Designing a minibinder against 3-oxoacyl-ACP reductase

The target is 3-oxoacyl-ACP reductase from Pseudomonadota, an enzyme of bacterial fatty acid synthesis. The site is built mostly from loops and helices, and it mixes aromatic and aliphatic side chains with charged and polar ones. The binder is a 63-residue minibinder that meets it with three helices.

Target sequence: MLQLEQKTAVITGASSGIGRSMALAFAREGARVVVNYNNSVARAETVVSEIRSNGGHAVAIQANVGHPDQVENLIRTTQAEFGKIDIWVNNAGADILTGSGAKLSDEEKLHQLIEIDLKGTIACCWALVPVMQGQGRGVIINMSWDLAIHGFHGRNPQMFAAVKAGVLGFSRSFASTYGPVIRVNILAPGWIHTSFTEEMMDRKYYEARISEIPLGRFGTPEDVAEAAVFLASDASSYMTGEMIKINGGLS

Starting binder sequence: RRFNLESDDEDKQALVDLVREDGGFMLFNSSAEQAEEFLRVFRRFSEDERAELRELFEESAER

A model of the two together, with the target as the first chain:
């Protein structure tokens, strides 16, 4: 039996990166998957097509999680499409690193992270309470950051740590409040391998970075996605309020 | 320290600022799609600009 057979899962910010890898992994394990996106319809439909081409079930649904009325509509549309919501992954985040996001002032970057990463996670969790209570069960996974508590130098790391530590604290209180019906756990990724790490780093810099990681390599989006499958499945049924770092032992 | 760009390219300046700020640490938390965008920008750097950028990375690695 597949680990997520007959489950309906929503993944926010699922058109790219870790969100995409979780959508693919959940569908591989038998889930019906909602690929949420805000701006990137073409990327979201590519993920849906990839799932369907492998025999899975998926739809793409637009919503900006920073707007509570759009969160309500995402929930209603998911229910209309698949009947129930078993699993919800809060992965959507503001892009403060590329394009127009990279050019924002620090105050604007912080505002975006607060509205999307922090308040968006809270809004989704709160909206799901009556839904999951009415169903008699639910599983939530909230994305944090492996260094959220430890921190790292820099203005972007300061802002990211603030909102991702807030997600952790909120999630633990939420778990305490809404068990036994709802389980919520936290995934905290570390360093992830990309085409950027392959092309911009020289070999010496790359080897220095992986020497800091006990498992001797960067993580992959798939490493995170496999942990997400475990947390979404009944294999983790006695876990709630727990943070799992997926960082190769870096921190 | 100055990093002299050969043109008024806001995208190149944003990448330099990111490396200067935290040694490029936040780039390790980017998506594959963000990584492709960084590479599109990086490929517009001249060889001299790339050499200076590598020095910035090395300085951050020593911290």
């Amino acid at each position: 039996m597949l680990q997520l057979e007959q489950k309906t899962a929503v993944i926010t910010g699922a058109s790219s990166g870790i969100g995409r890898s979780m959508a693919l992994a959940f569908a591989r394990e038998g889930a019906r998957v909602v690929v949420n996106y805000n701006n990137s319809v073409a990327r979201a439909e590519t993920v849906v097509s990839e799932i369907r081409s492998n025999g899975g079930h998926a739809v793409a649904i637009q919503a900006n999680v920073g707007h509570p009325d759009q969160v309500e509509n995402l929930i209603r549309t998911t229910q209309a499409e698949f009947g129930k919501i078993d699993i919800w992954v809060n992965n959507a985040g503001a892009d403060i690193l590329t394009g127009s996001g990279a050019k924002l002032s620090d105050e604007e970057k912080l505002h975006q992270l607060i509205e999307i990463d922090l308040k968006g996670t809270i809004a989704c969790c709160w909206a799901l309470v009556p839904v999951m209570q009415g169903q008699g069960r639910g599983v939530i996974i909230n994305m944090s950051w492996d260094l959220a508590i430890h921190g790292f130098h820099g203005r972007n790391p300061q802002m990211f740590a603030a909102v991702k530590a807030g997600v952790l604290g909120f999630s633990r209180s939420f778990a305490s409040t809404y068990g036994p019906v709802i389980r919520v756990n936290i995934l905290a990724p570390g360093w992830i391998h990309t085409s950027f790490t392959e092309e911009m780093m020289d070999r010496k810099y790359y080897e220095a970075r992986i020497s800091e990681i006990p498992l001797g390599r960067f993580g992959t989006p798939e490493d995170v996605a496999e942990a997400a499958v475990f947390l979404a499945s009944d294999a983790s049924s006695y876990m709630t309020g727990e943070m799992i770092k997926i960082n190769g032992g870096l921190s | 320290r100055r990093f002299n760009l050969e043109s008024d390219d806001e995208d190149k300046q944003a990448l330099v600022d990111l490396v200067r700020e935290d040694g490029g640490f936040m780039l390790f938390n980017s998506s594959a799609e963000q990584a492709e965008e960084f590479l599109r920008v990086f490929r517009r750097f001249s060889e001299d600009e790339r050499a200076e950028l590598r020095e910035l990375f090395e300085e951050s690695a020593e911290r």

At the start, binder helix 1 lays L18 against target L97, F25 against target W145 and F152, and F28 against target W191 and nearby residues. Helix 2 rests F38 on target L97, T98 and F196, while helix 3 brings F57 to target M200 and Y205. Both chains happen to begin with an R43.

All structures here are computed, as is every judgment of whether a substitution helps, harms or preserves binding; nothing is measured. Each variant is compared with the parent, meaning the best design so far, which is initially the starting binder.

1. The first variant combines F28L and E36P. In the parent, F28 of helix 1 lies against target W191, T197, R209 and F218, while E36 of helix 2 only grazes target S195. Predicted binding is about the same, and the parent stays. L28 keeps W191 and F218 and forms a backbone hydrogen bond with target I192, while P36 brushes target R43. The new bond may offset the lost packing, although the two substitutions cannot be weighed separately.

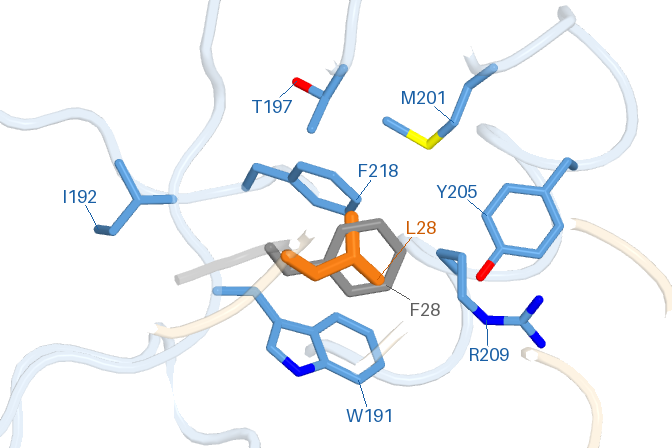
Binder F28L near target W191, I192, R209 and F218, with the old side chain in gray, the new one in orange and target residues in blue. The close-ups each come from a single predicted structure, whose polar contacts are dashed; some don't hold up in repeat predictions, and the text doesn't count them.

2. A61V enlarges a helix 3 residue that touches target Y205. The substitution is predicted to leave binding essentially unchanged and is not kept. V61 meets target R209 instead. Elsewhere, binder L27 and F28 gain nonpolar contacts while binder E21 and D22 lose their hold on target R155 and P157, so gains and losses plausibly cancel.

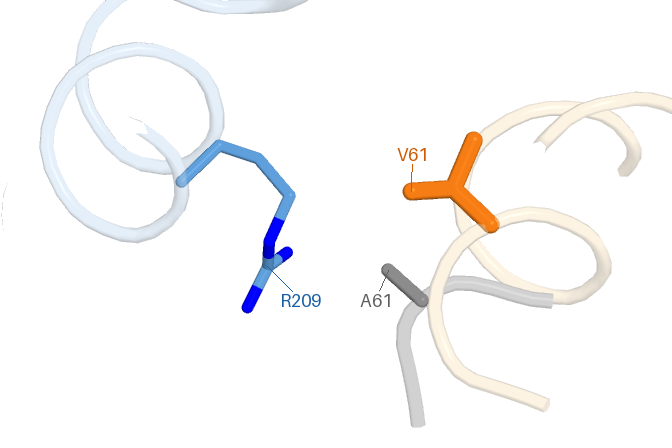
Binder A61V beside target R209, with the old binder laid onto the new pose.

3. A35V makes the same enlargement in helix 2, where the alanine sits against target T194. This is predicted to weaken binding, so A35 stays. V35 touches both T194 and F196 of the target, and further contacts appear elsewhere. These gains do not explain the result, and they show that a busier interface need not be a better one.

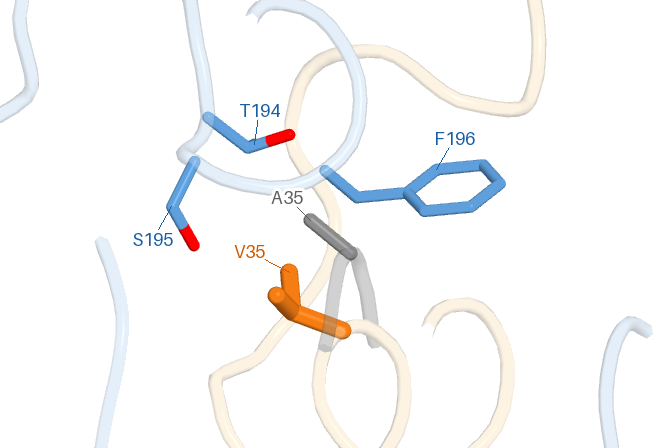
Binder A35V with target T194, S195 and F196.

4. F25D comes with R43F. The ring of F25 rests on target W145 and F152, and binder R43, in helix 2, forms a salt bridge with target E199. Predicted binding is weaker, and both substitutions are dropped. The variant cannot be placed reliably on the target, so its contacts are unknown. A carboxylate among aromatic rings is probably costly to desolvate, and phenylalanine cannot keep the salt bridge; either could be responsible.

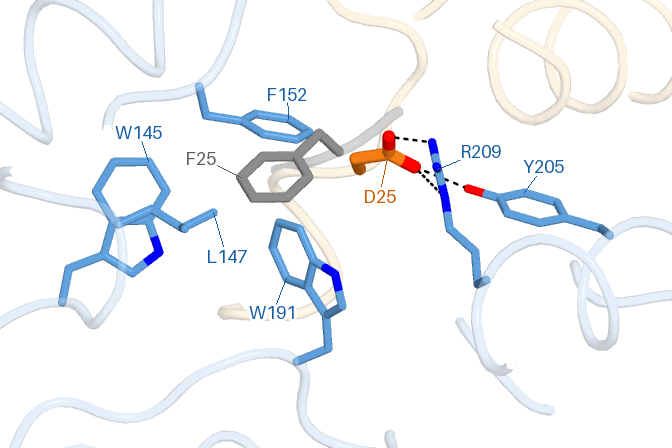
Binder F25D among target W145, L147, F152 and W191.

5. F28V, on its own, replaces the ring that lies against target W191, T197, R209 and F218. There is little change in predicted binding, and the parent is retained. Of those partners V28 keeps only W191, but it makes the same backbone hydrogen bond to target I192 as L28. In this parent the phenyl ring seems dispensable, perhaps because the backbone bond compensates.

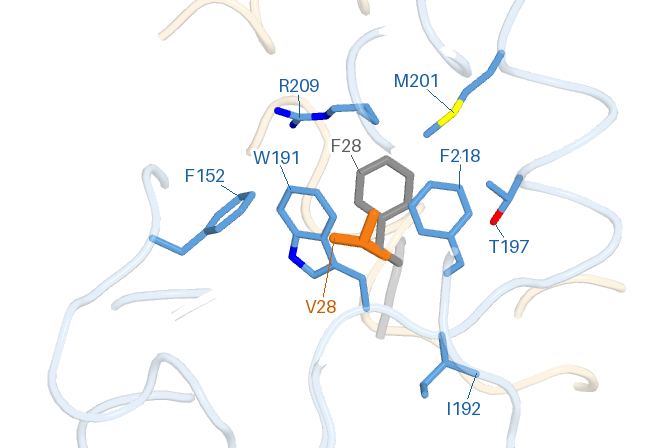
Binder F28V with target W191, I192, T197, R209 and F218.

6. E33Y and E36F turn two helix 2 glutamates into aromatic residues. E33 contacts target S16 and R43, whereas E36 scarcely reaches target S195. The pair is predicted to impair binding severely and is discarded. No trustworthy model of the complex results. Removing negative charge near target R43 may matter, as may fitting large rings against a polar patch.

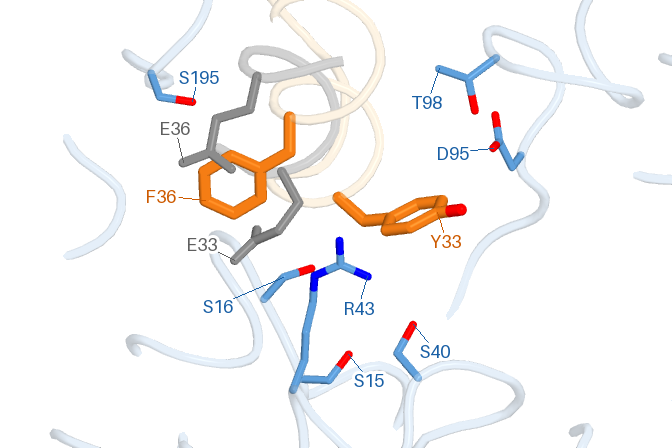
Binder E33Y and E36F near target S16, S40, R43 and S195.

7. Next come L18W in helix 1 and Q34K in helix 2. L18 leans on target L97, and Q34 hydrogen-bonds to target D95 while lying against it and T98. Predicted binding is much weaker, so neither is kept, and the new contacts cannot be assigned. Lysine might seem a natural partner for D95, but its charge could be poorly accommodated there, or the tryptophan could be too bulky beside L97.

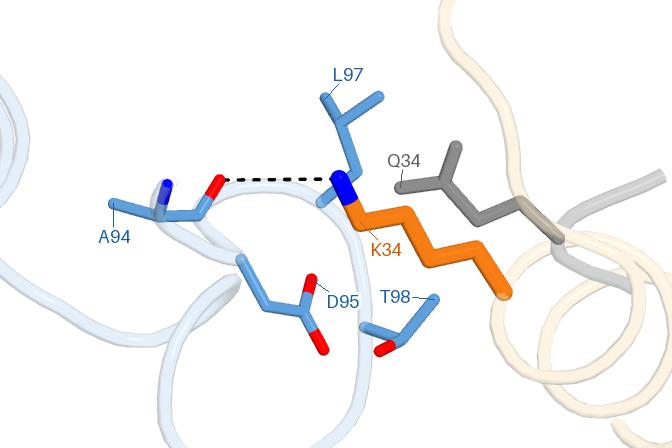
Binder Q34K with target A94, D95, L97 and T98.

8. M26E alters a helix 1 methionine that makes only glancing contact with target L97. This single substitution is predicted to diminish binding sharply, and M26 stays. There is no dependable structure to inspect, but a likely explanation is that a charge is unwelcome beside the nonpolar L97. A residue with little direct contact can still be sensitive to replacement.

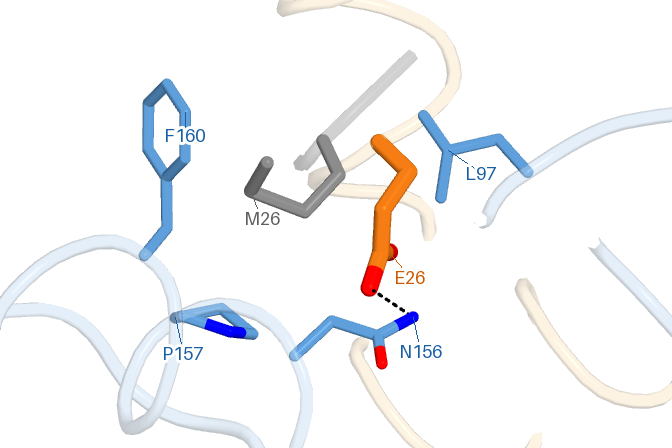
Binder M26E near target L97, N156, P157 and F160.

9. D22L is paired with F38I. D22, in helix 1, touches target P157, and F38, in helix 2, spans target L97, T98 and F196. Together they are predicted to weaken binding, and the parent stands. How this variant sits on the target is uncertain. Isoleucine may be unable to bridge the surfaces that the ring covers, or position 22 may need a polar group.

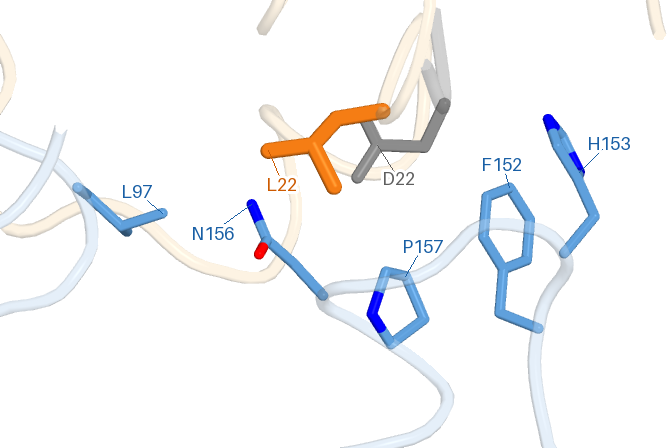
Binder D22L near target F152, N156 and P157, with the variant laid onto the earlier design's pose.

10. F28I puts another aliphatic residue in place of the ring that meets target W191, T197, R209 and F218. Predicted binding is weaker, and the substitution is not adopted. No reliable placement emerges, and the cause is unclear. Neither ring loss nor beta branching is a sufficient explanation, since valine shares both features and is tolerated.

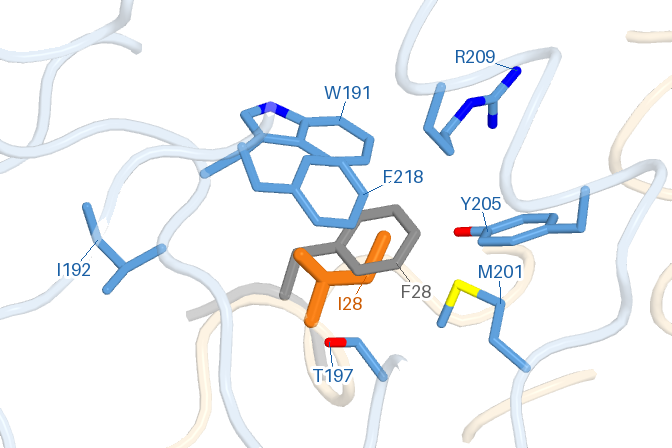
Binder F28I with target W191, T197, R209 and F218.

11. M26W and E37H change a residue that brushes target L97 and a helix 2 residue that rests on target T98, respectively. The combination is predicted to impair binding and is set aside. Its geometry is too uncertain to give contacts. The rigid indole may fit less readily than a flexible methionine, but the histidine could equally be at fault.

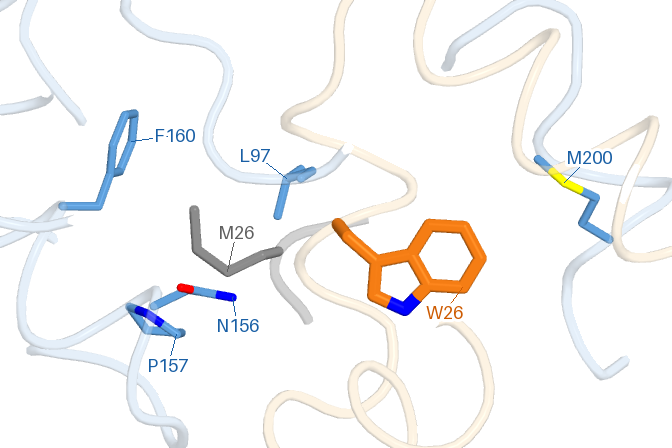
Binder M26W near target L97, P157, F160 and M200.

12. F25M accompanies E33S. In the parent, F25 lies on target W145 and F152, and E33 on target S16 and R43. This variant is predicted to diminish binding, so the parent is unchanged. M25 keeps both aromatic partners and adds target W191, while S33 retains only target R43. Methionine may match those rings less well than phenylalanine does, or the charge of E33 may be missed; the contacts do not settle it.

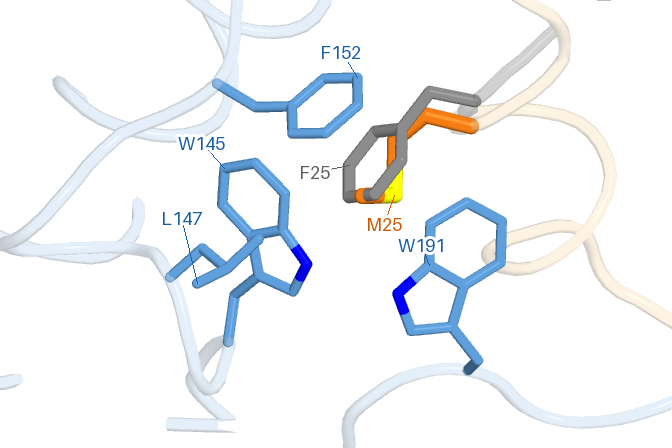
Binder F25M among target W145, L147, F152 and W191.

13. D11E and E33T are made together. D11, in helix 1, forms a salt bridge with target K103, and E33 contacts target S16 and R43. Predicted binding is weaker, and neither goes forward. E11 has no lasting partner despite keeping its charge, and T33 hydrogen-bonds to S16 but leaves target R43. The lost bridge is a plausible cost. Tyrosine, serine and threonine at position 33 all accompany a predicted loss, which suggests a preference for glutamate, although none is tested alone.

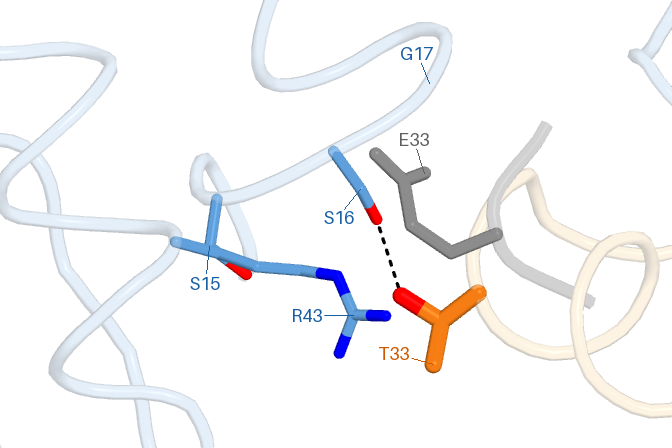
Binder E33T with target S15, S16, G17 and R43.

14. R43Y and R54K replace two binder arginines. R43 has its salt bridge to target E199, while R54, in helix 3, has no persistent target contact. The pair is predicted to improve binding, and this variant becomes the parent. Y43 lies against E199 and hydrogen-bonds to it. K54 takes over the salt bridge, hydrogen-bonds to the E199 backbone and touches target M200. Engaging E199 from two helices probably outweighs the contacts that binder E10 and E21 lose with target K103 and R155, though neither substitution can be credited separately.

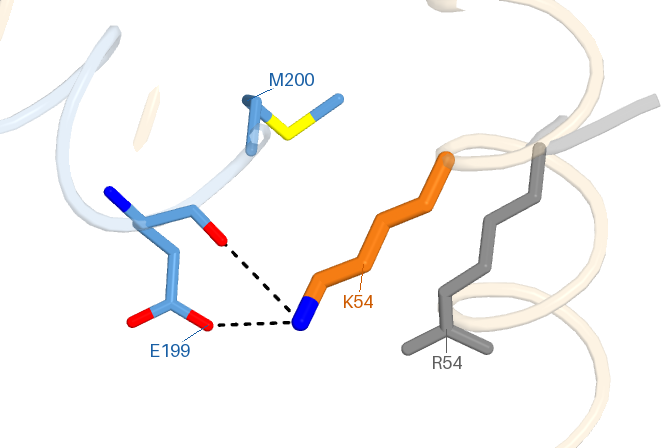
Binder R54K beside target E199 and M200.

15. D22L is now combined with S60D. In the new parent, D22 touches and hydrogen-bonds to target N156, and S60, in helix 3, has no regular partner on the target. Predicted binding is far weaker, so both are dropped. The complex cannot be modelled with confidence. Leucine cannot make the side-chain hydrogen bond, and both variants containing D22L fare poorly, which points toward a polar residue here. Each carries a second substitution, however, that may contribute.

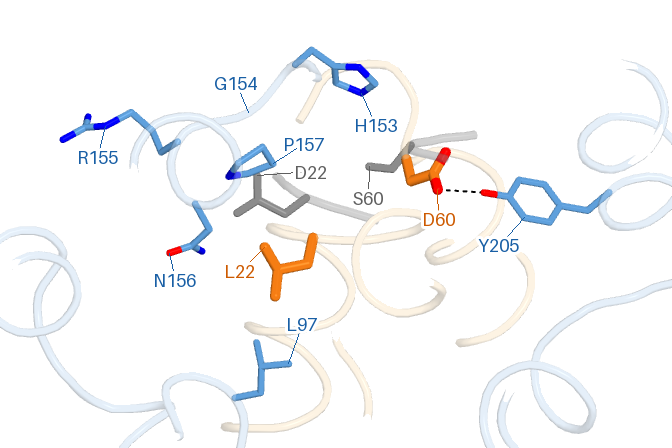
Binder D22L and S60D with target R155, N156, P157 and Y205.

16. F28W is joined by A32E. In this parent, F28 sits among target W145, L147, F152, G190 and W191, and A32, in helix 2, just reaches target G17. These substitutions are predicted to strengthen binding, and both pass into the parent. W28 preserves that packing and adds a hydrogen bond to target D146, presumably through the indole NH that phenylalanine lacks. E32 hydrogen-bonds to both the backbone and the side chain of target S195. Adding polar bonds without giving up packing likely explains the gain, but the share of each substitution is unknown.

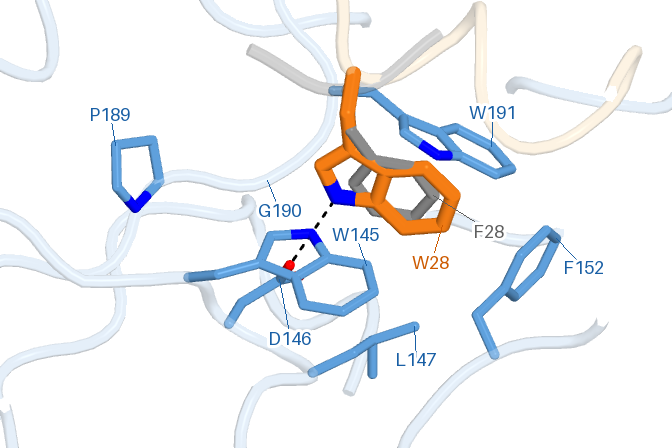
Binder F28W among target W145, D146, L147, F152 and W191.

17. G24K adds a long side chain to helix 1, where the glycine only skims target F152. It is predicted to boost binding greatly and is kept. K24 lies along target F152 and W191 and forms a salt bridge with target E212, although it also approaches the like charge of target R209. Lysine seems to suit this spot because its methylene chain covers the rings while its amine reaches an acid. Replacing glycine may also steady the helix.

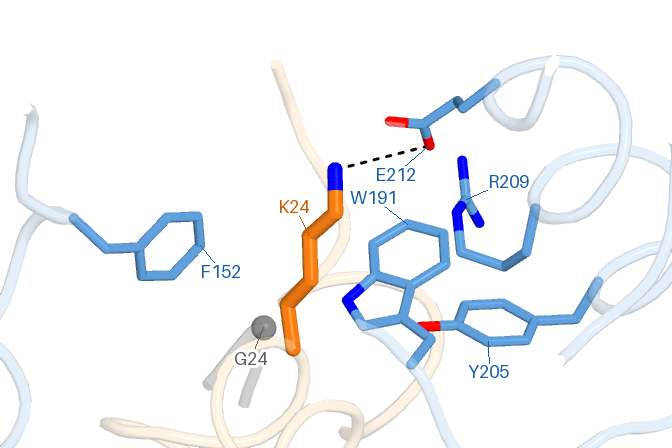
Binder G24K with target F152, W191, R209 and E212.

The best design is variant 17, which carries G24K, F28W, A32E, R43Y and R54K. Its predicted binding is far stronger than that of the starting binder, and its interface is modelled with confidence.

Final binder sequence: RRFNLESDDEDKQALVDLVREDGKFMLWNSSEEQAEEFLRVFYRFSEDERAELKELFEESAER

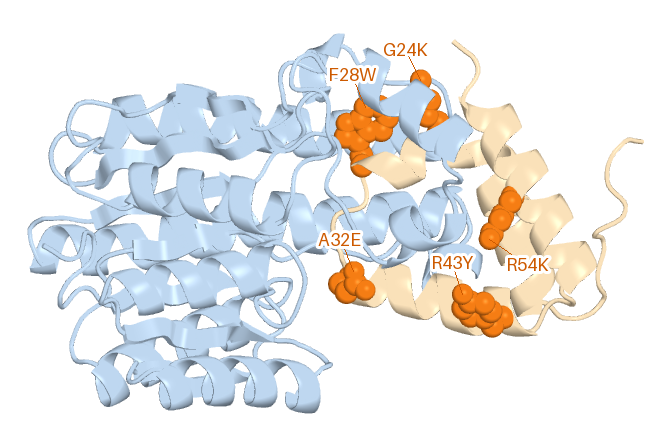
The whole final complex, with the target in pale blue, the binder in pale orange and the side chains that differ from the start as orange spheres.

What does this target want from a binder? In helix 1, the predictions favor large side chains against the aromatic cluster of target W145, F152 and W191. That means phenylalanine at binder position 25, a tryptophan at 28 that can also bond to target D146, and a lysine at 24 that reaches target E212. Only the lysine's benefit is isolated by a single substitution. Nonpolar binder residues L18, M26, F38 and F57 cover target L97, F196 and M200, and position 35 does better with alanine than with valine.

Around this core, the predictions favor well-matched polar groups: binder Y43 and K54 together on target E199, E32 on target S195, D22 on target N156, D11 on target K103, and E33 beside target R43. They argue directly against glutamate at binder position 26 and isoleucine at 28. More tentatively, because the evidence comes from paired substitutions, they also argue against aspartate or methionine at 25, leucine at 22, tryptophan at 18 or 26, and aromatic rings at 33 and 36.